# Mutating a nanobody against zebrafish Isthmin-1

The starting design was a nanobody (VHH) that could not be placed reliably on its target, Isthmin-1 (ism1) from Danio rerio. All structures and effects below come from a structural model, so they are plausible predictions that no experiment has checked.

Target: LFGVDTDSCERWMNCKSEFLKKYMSKVATDLPSCPCFYPTEVAYSTADVHDANTKRNFRWKDASGPKEKLEIYKPTARYCIRSMLTLESTTLAAQHCCYDDSMKLITRGKGAGTPNLISTEFSADLHYKVDILPWIICKGDWSRYNHARPPNNGQKCAENPQDE

Starting nanobody: EVQLVESGGGVVQPGGSLRLSCAASGFTFSSYAMSWVRQAPGKGPEWVSAWQASGSYLYYADSVKGRFTISRDNSKNTLYLQMNSLRPEDTALYYCTKDWWQFFWSMKFDYSSQGTLVTVSS

The two are predicted to dock like this:
Amino acid sequence: LFGVDTDSCERWMNCKSEFLKKYMSKVATDLPSCPCFYPTEVAYSTADVHDANTKRNFRWKDASGPKEKLEIYKPTARYCIRSMLTLESTTLAAQHCCYDDSMKLITRGKGAGTPNLISTEFSADLHYKVDILPWIICKGDWSRYNHARPPNNGQKCAENPQDE
Amino acid sequence: EVQLVESGGGVVQPGGSLRLSCAASGFTFSSYAMSWVRQAPGKGPEWVSAWQASGSYLYYADSVKGRFTISRDNSKNTLYLQMNSLRPEDTALYYCTKDWWQFFWSMKFDYSSQGTLVTVSS
Repeated sequence: LFGVDTDSCERWMNCKSEFLKKYMSKVATDLPSCPCFYPTEVAYSTADVHDANTKRNFRWKDASGPKEKLEIYKPTARYCIRSMLTLESTTLAAQHCCYDDSMKLITRGKGAGTPNLISTEFSADLHYKVDILPWIICKGDWSRYNHARPPNNGQKCAENPQDE
Repeated sequence: EVQLVESGGGVVQPGGSLRLSCAASGFTFSSYAMSWVRQAPGKGPEWVSAWQASGSYLYYADSVKGRFTISRDNSKNTLYLQMNSLRPEDTALYYCTKDWWQFFWSMKFDYSSQGTLVTVSS
């Protein structure tokens, strides 16, 4: 989009440690896949949704409010949800899913959700340092940034948007 | 001027117990999620346990779950790690830190502390 400083983003991409690789692997088994459609119950409370891949139920909460700053971070998304931490969580991560006006999961592009390595429920400051700063270093290049993050489309929801 | 001083390490036999302490100063201790990290000889750092600033959530690595207990005393600015049922593979230099996010980026663990050595051998 602009004069991208690929050296800084590339340096972050290459700074992925063996620790991060192991943590990402654990997060991949700990987090649910995003539901392909926005669970409308989250508009009023939380929603308990079964995840077929892990065969566990996860509780989700709305992540669409003003504090989420969707106009900045997820400009094509209308709704987002975040998985909730429990006392039985095995990582500090949170799944993050964003949806278009038709309530369909956005699977690519600027509006696609970005799993949090550190849930904001655990620490907003650490979330900023671990999840947001790398995005800033990559100047908002979600394509490259999301390649380095845990996946969220394990249910293989249809590509959205369909056209580039 | 952040200062973290670990203590309580030592030599114990397998199955033994130790309690590590981390005295903190130079920052508002109660505002930070704190963590214990260990580094065994020839290995990279391992994230052992973390305590959320608000106190609602705790994290333990699978290798220590059920054996180690993290706790904190905000009035004394001190973080603790109770280590029970120690095994030889727990042998490591143990550090406390508020900046454990650095492990995500292949950074050296070079914060201003010496750590405390735990050796588990028969």

Numbering runs sequentially along each chain, not by an antibody scheme. Each variant was made from, and compared with, the best design so far, called the template.

## Tyr59Leu

Tyr59Leu, just past CDR2, was predicted to be neutral. Neither the aromatic ring nor the smaller aliphatic side chain gave a settled binding mode, so there were no contacts to compare. The template kept its tyrosine.

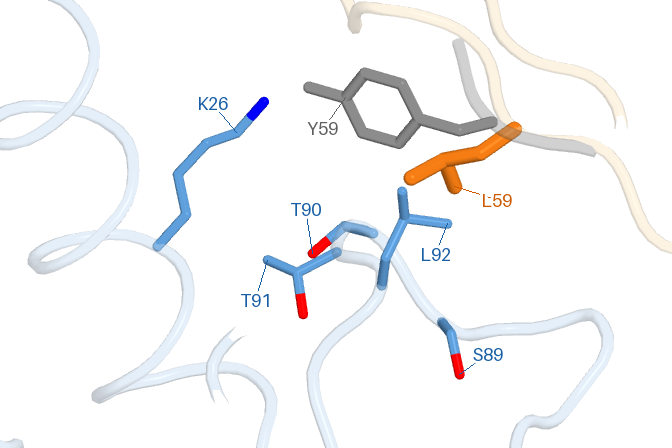
Tyr59Leu, with the old side chain in gray, the new one in orange, and target Lys26, Ser89, Thr90, Thr91 and Leu92 in blue. Here and below, any dashes link polar atoms that lie close in one sampled model; only those that persist from model to model count as bonds in the text.

## Gln52Met

Predicted binding was weaker with Gln52Met in CDR2, and it was dropped. Methionine offered similar length without the polar amide, but placement remained uncertain and no contact could account for the loss.

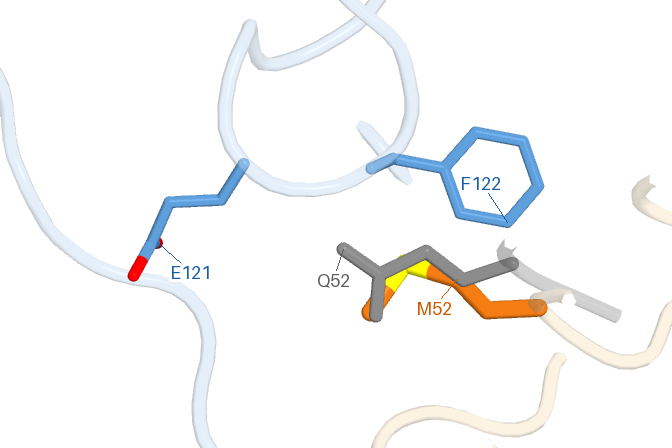
Gln52Met beside target Glu121 and Phe122.

## Trp101Gln

In CDR3, Trp101Gln left the prediction about where it was. Trading a large indole for a flexible amide still produced no dependable pose, and the starting design remained the template.

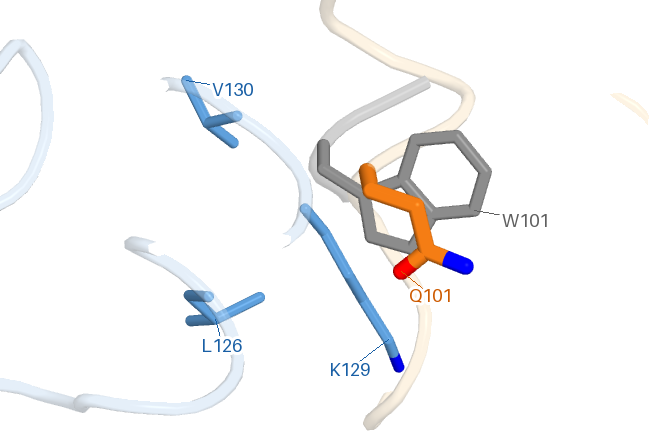
Trp101Gln with target Leu126, Lys129 and Val130.

## Gln52Ser/Trp101Tyr

The calculation favored Gln52Ser/Trp101Tyr, which became the template. The nanobody now had a defined position, with its Ser52 against target Phe122 and its Tyr101 against Lys129 on a target helix. Both side chains had become smaller, which may have let the loops approach more closely. Since they changed together, neither could take the credit alone.

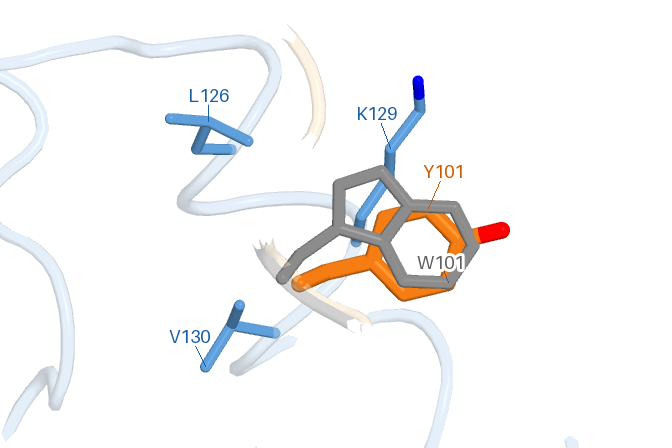
Trp101Tyr with target Leu126, Lys129 and Val130.

## Ser52Phe/Tyr101Trp

Ser52Phe/Tyr101Trp was predicted to be strongly deleterious and was discarded. The defined pose disappeared, along with the contacts to target Phe122 and Lys129. Crowding was a reasonable inference, as both positions gained bulk, though their separate contributions were unresolved.

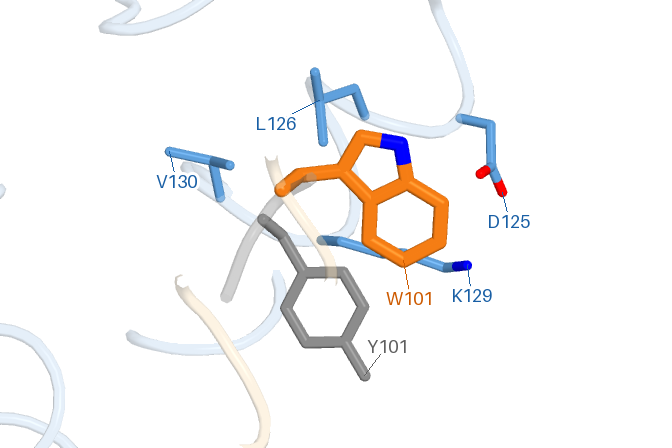
Tyr101Trp with target Asp125, Leu126, Lys129 and Val130.

## Trp51Tyr/Asp99Gln/Ser106Phe

Trp51Tyr/Asp99Gln/Ser106Phe, spanning CDR2 and CDR3, was expected neither to help nor to hurt, and was not kept. Either ring at binder position 51 only grazed target Phe122. Gln99 gave up the aspartate's salt bridge to target Lys129. Phe106 lost the serine's hydrogen bonds to the target Cys15 backbone but lay along Cys15, Lys16 and Ser17.

Elsewhere, binder Tyr57 gained a hydrogen bond to target Glu121, and binder Trp105 reached target Leu20 and Val130. Gains and losses may have cancelled.

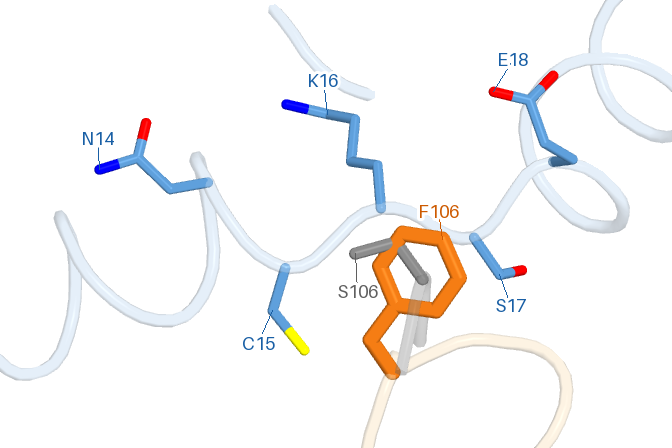
Ser106Phe alongside target residues Asn14 through Glu18.

## Asp99Tyr/Phe103Ile

Predicted binding hardly moved with the CDR3 pair Asp99Tyr/Phe103Ile, so the template stood. Uncharged Tyr99 merely brushed target Lys129, losing the salt bridge, and binder Trp100 came away from target Phe122. Ile103 preserved the hydrophobic contact with target Phe19.

Possible compensation came from new hydrogen bonds, linking the binder backbone at 103 and 104 to target Ser17 and binder Tyr57 to target Glu121. Binder Tyr101 also met target Leu126.

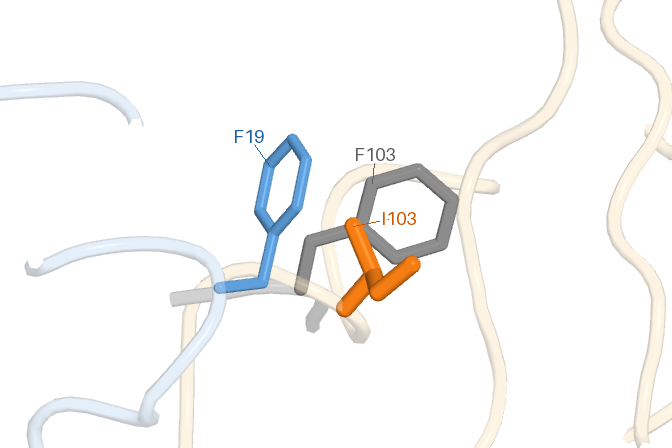
Phe103Ile next to target Phe19.

## Lys98Leu/Tyr101Ser/Phe103Trp

Lys98Leu/Tyr101Ser/Phe103Trp came out neutral in the calculation and was left behind. Binder position 98, at the base of CDR3, stayed marginal to target Leu126. Ser101 still touched target Lys129, suggesting that this contact needed no ring. Trp103 covered target Phe19 as phenylalanine had, adding a backbone hydrogen bond to target Ser17. Among other adjustments, binder Tyr57 exchanged packing on target Phe122 for a hydrogen bond to Glu121.

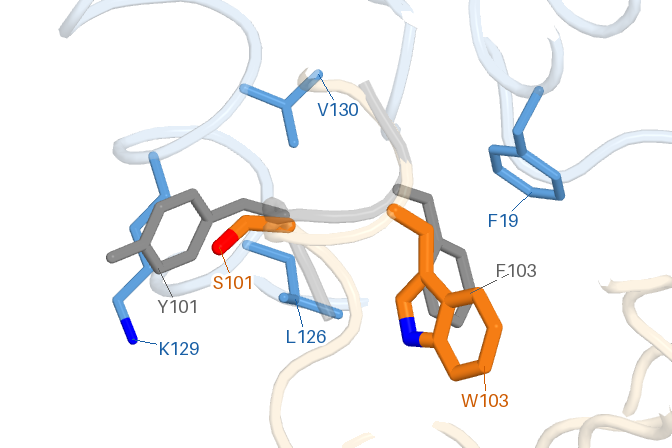
Phe103Trp and Tyr101Ser with target Phe19, Leu126, Lys129 and Val130.

## Trp51Val/Ala53Glu/Phe103Met

With Trp51Val/Ala53Glu/Phe103Met, predicted binding was much stronger, and all three mutations were carried forward. In CDR2, Val51 and Glu53 only skimmed target Phe122, like their predecessors, although the glutamate also approached target Ser123. Met103 stayed on target Phe19 and made a backbone hydrogen bond to Ser17.

Binder Tyr101 and Trp105 gained packing on target Leu126 and Val130, respectively, while binder Asp99 lost its salt bridge and Ser106 lost a hydrogen bond. These contacts did not readily explain so large a gain. The smaller valine might have let CDR2 settle better, but no variant isolated it.

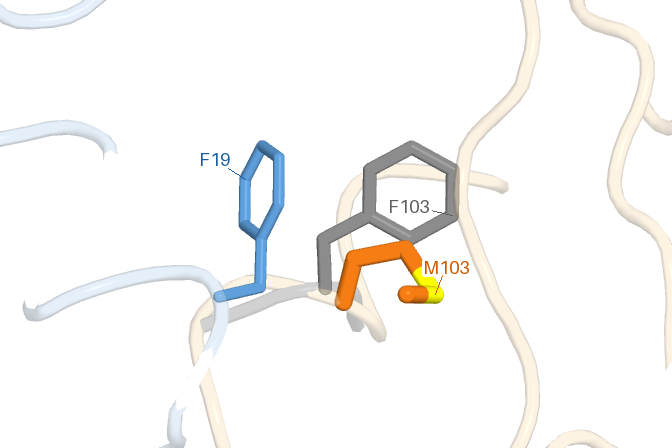
Phe103Met next to target Phe19.

## Trp100Tyr

The CDR3 mutation Trp100Tyr made little predicted difference and was not adopted. Tryptophan had spanned target Leu92, Ile118, Phe122 and Leu126, whereas tyrosine retained only Leu126. Polar contacts may have made up the shortfall: binder Asp99 regained its salt bridge to target Lys129, and binder Phe104 and Ser106 formed hydrogen bonds with the target backbone at Ser17 and Cys15.

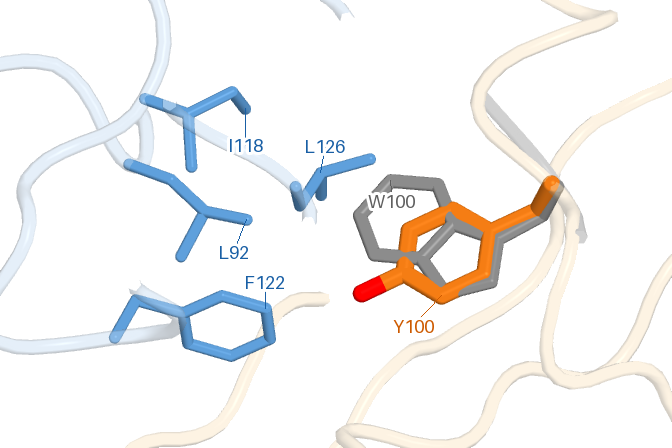
Trp100Tyr with target Leu92, Ile118, Phe122 and Leu126.

## Trp100Ile

Trp100Ile was expected to help greatly, and this variant became the template. Like tyrosine, isoleucine kept only target Leu126 from the tryptophan's partners. Binder Glu53 now rested on target Ser123, and binder Trp105 exchanged packing on target Val130 for a hydrogen bond to the Lys129 backbone. Binder Tyr101 left target Leu126, and binder Met103 lost its bond to target Ser17.

Removing the indole was not sufficient, given the neutral tyrosine result. A compact, branched aliphatic group probably fitted against the helix better than either aromatic side chain, despite touching less of the target than tryptophan.

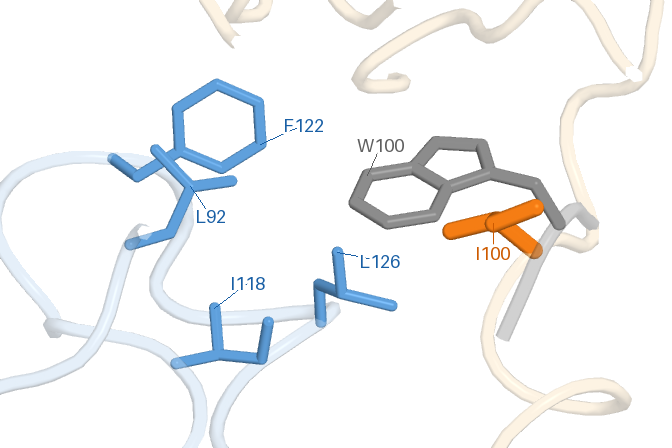
Trp100Ile with target Leu92, Ile118, Phe122 and Leu126.

## Val51Ala/Phe104Val/Ser106Val

The calculation heavily disfavored Val51Ala/Phe104Val/Ser106Val, and the template was retained. Binder Phe104 had occupied a hydrophobic patch formed by target Phe19, Tyr23, Leu117, Ile118 and Val130. Valine reached only Phe19, with a backbone hydrogen bond to target Ser17. Binder Ala51 remained peripheral, and Val106 had no consistent partner.

The whole nanobody shifted, separating its Trp47 from target Leu92 and its Glu53 from target Ser123. Like charges also drew together: binder Lys65 near target Lys26, and binder Asp99 near target Asp125. Losing the Phe104 ring was a plausible cause, but the other mutations could have contributed.

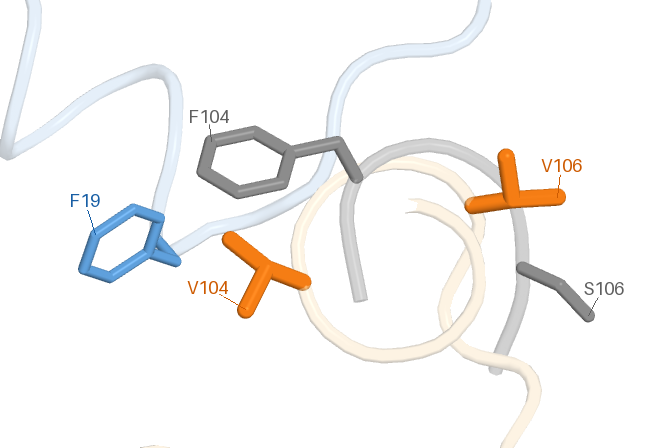
Phe104Val and Ser106Val with target Phe19, the old binder superimposed on the new pose.

## Val51Tyr

Val51Tyr was predicted to be neutral, so valine stayed. Both residues made only glancing contact with target Phe122. Binder Trp47, Ala50 and Tyr101 picked up target Ile118, Phe122 and Leu126, respectively, while binder Trp105 lost target Trp12. Tolerance of a ring here argued against a simple rule that position 51 had to be small.

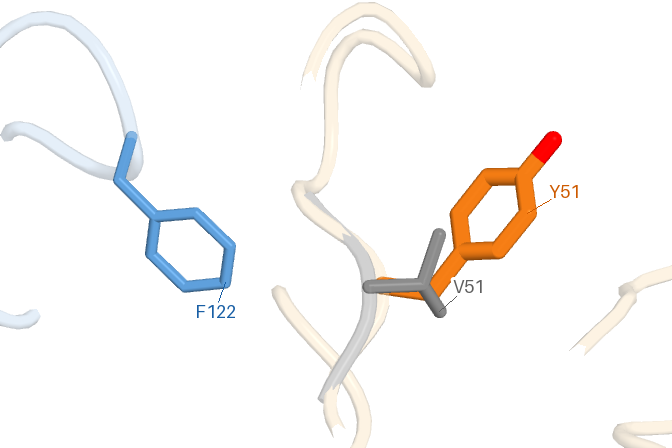
Val51Tyr beside target Phe122.

## Tyr101Glu

Predicted binding was essentially unchanged by Tyr101Glu, which was not taken forward. Glutamate lay against target Lys129 as tyrosine had, with no salt bridge despite the opposite charges. Binder Trp105 traded its hydrogen bond for packing on target Leu20 and Leu117, and binder Met103 recovered its backbone bond to target Ser17.

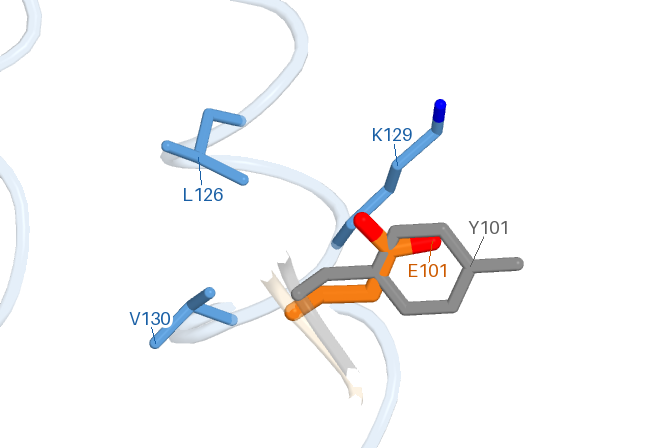
Tyr101Glu with target Leu126, Lys129 and Val130.

## Trp51Val/Gln52Ser/Ala53Glu/Trp100Ile/Trp101Tyr/Phe103Met

The best design overall was the template established by Trp100Ile. It carried these six mutations, with a confidently modelled interface and far stronger predicted binding than the start.

Final nanobody: EVQLVESGGGVVQPGGSLRLSCAASGFTFSSYAMSWVRQAPGKGPEWVSAVSESGSYLYYADSVKGRFTISRDNSKNTLYLQMNSLRPEDTALYYCTKDIYQMFWSMKFDYSSQGTLVTVSS

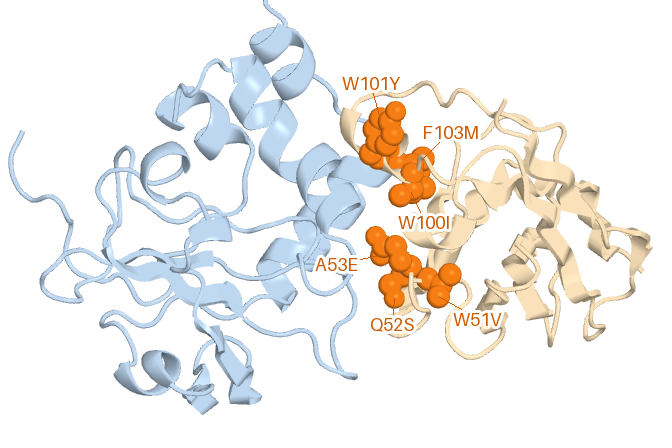
The final complex, with the target in pale blue, the binder in pale orange, and side chains that differ from the start as orange spheres.

## What this target wants from a binder

The predictions favored a largely hydrophobic CDR3. Binder Phe104 supplied an aromatic ring to the patch around target Phe19, Tyr23 and Ile118, while Trp105 met target Trp12 and the Lys129 backbone. The clearest single-mutation preference was for isoleucine over tryptophan or tyrosine at position 100, facing target Leu126. Position 103 reached target Phe19 with every hydrophobic residue tried, and position 101 tolerated tyrosine, glutamate or, alongside other mutations, serine.

Binder Ala33, Ser52 and Tyr57 gathered around target Phe122, with small serine at 52 in every well-placed design. Binder Trp47 and Tyr59 covered target Leu92. Polar support included a hydrogen bond from binder Glu53 to target Ser123 and a salt bridge from binder Asp62 to target Lys26, whereas the Asp99 salt bridge appeared dispensable.

The calculation disfavored methionine at 52, Phe52 combined with Trp101, and trimming Phe104 together with changes at 51 and 106. Extra contacts alone often brought no predicted benefit, and side-chain fit seemed to matter more.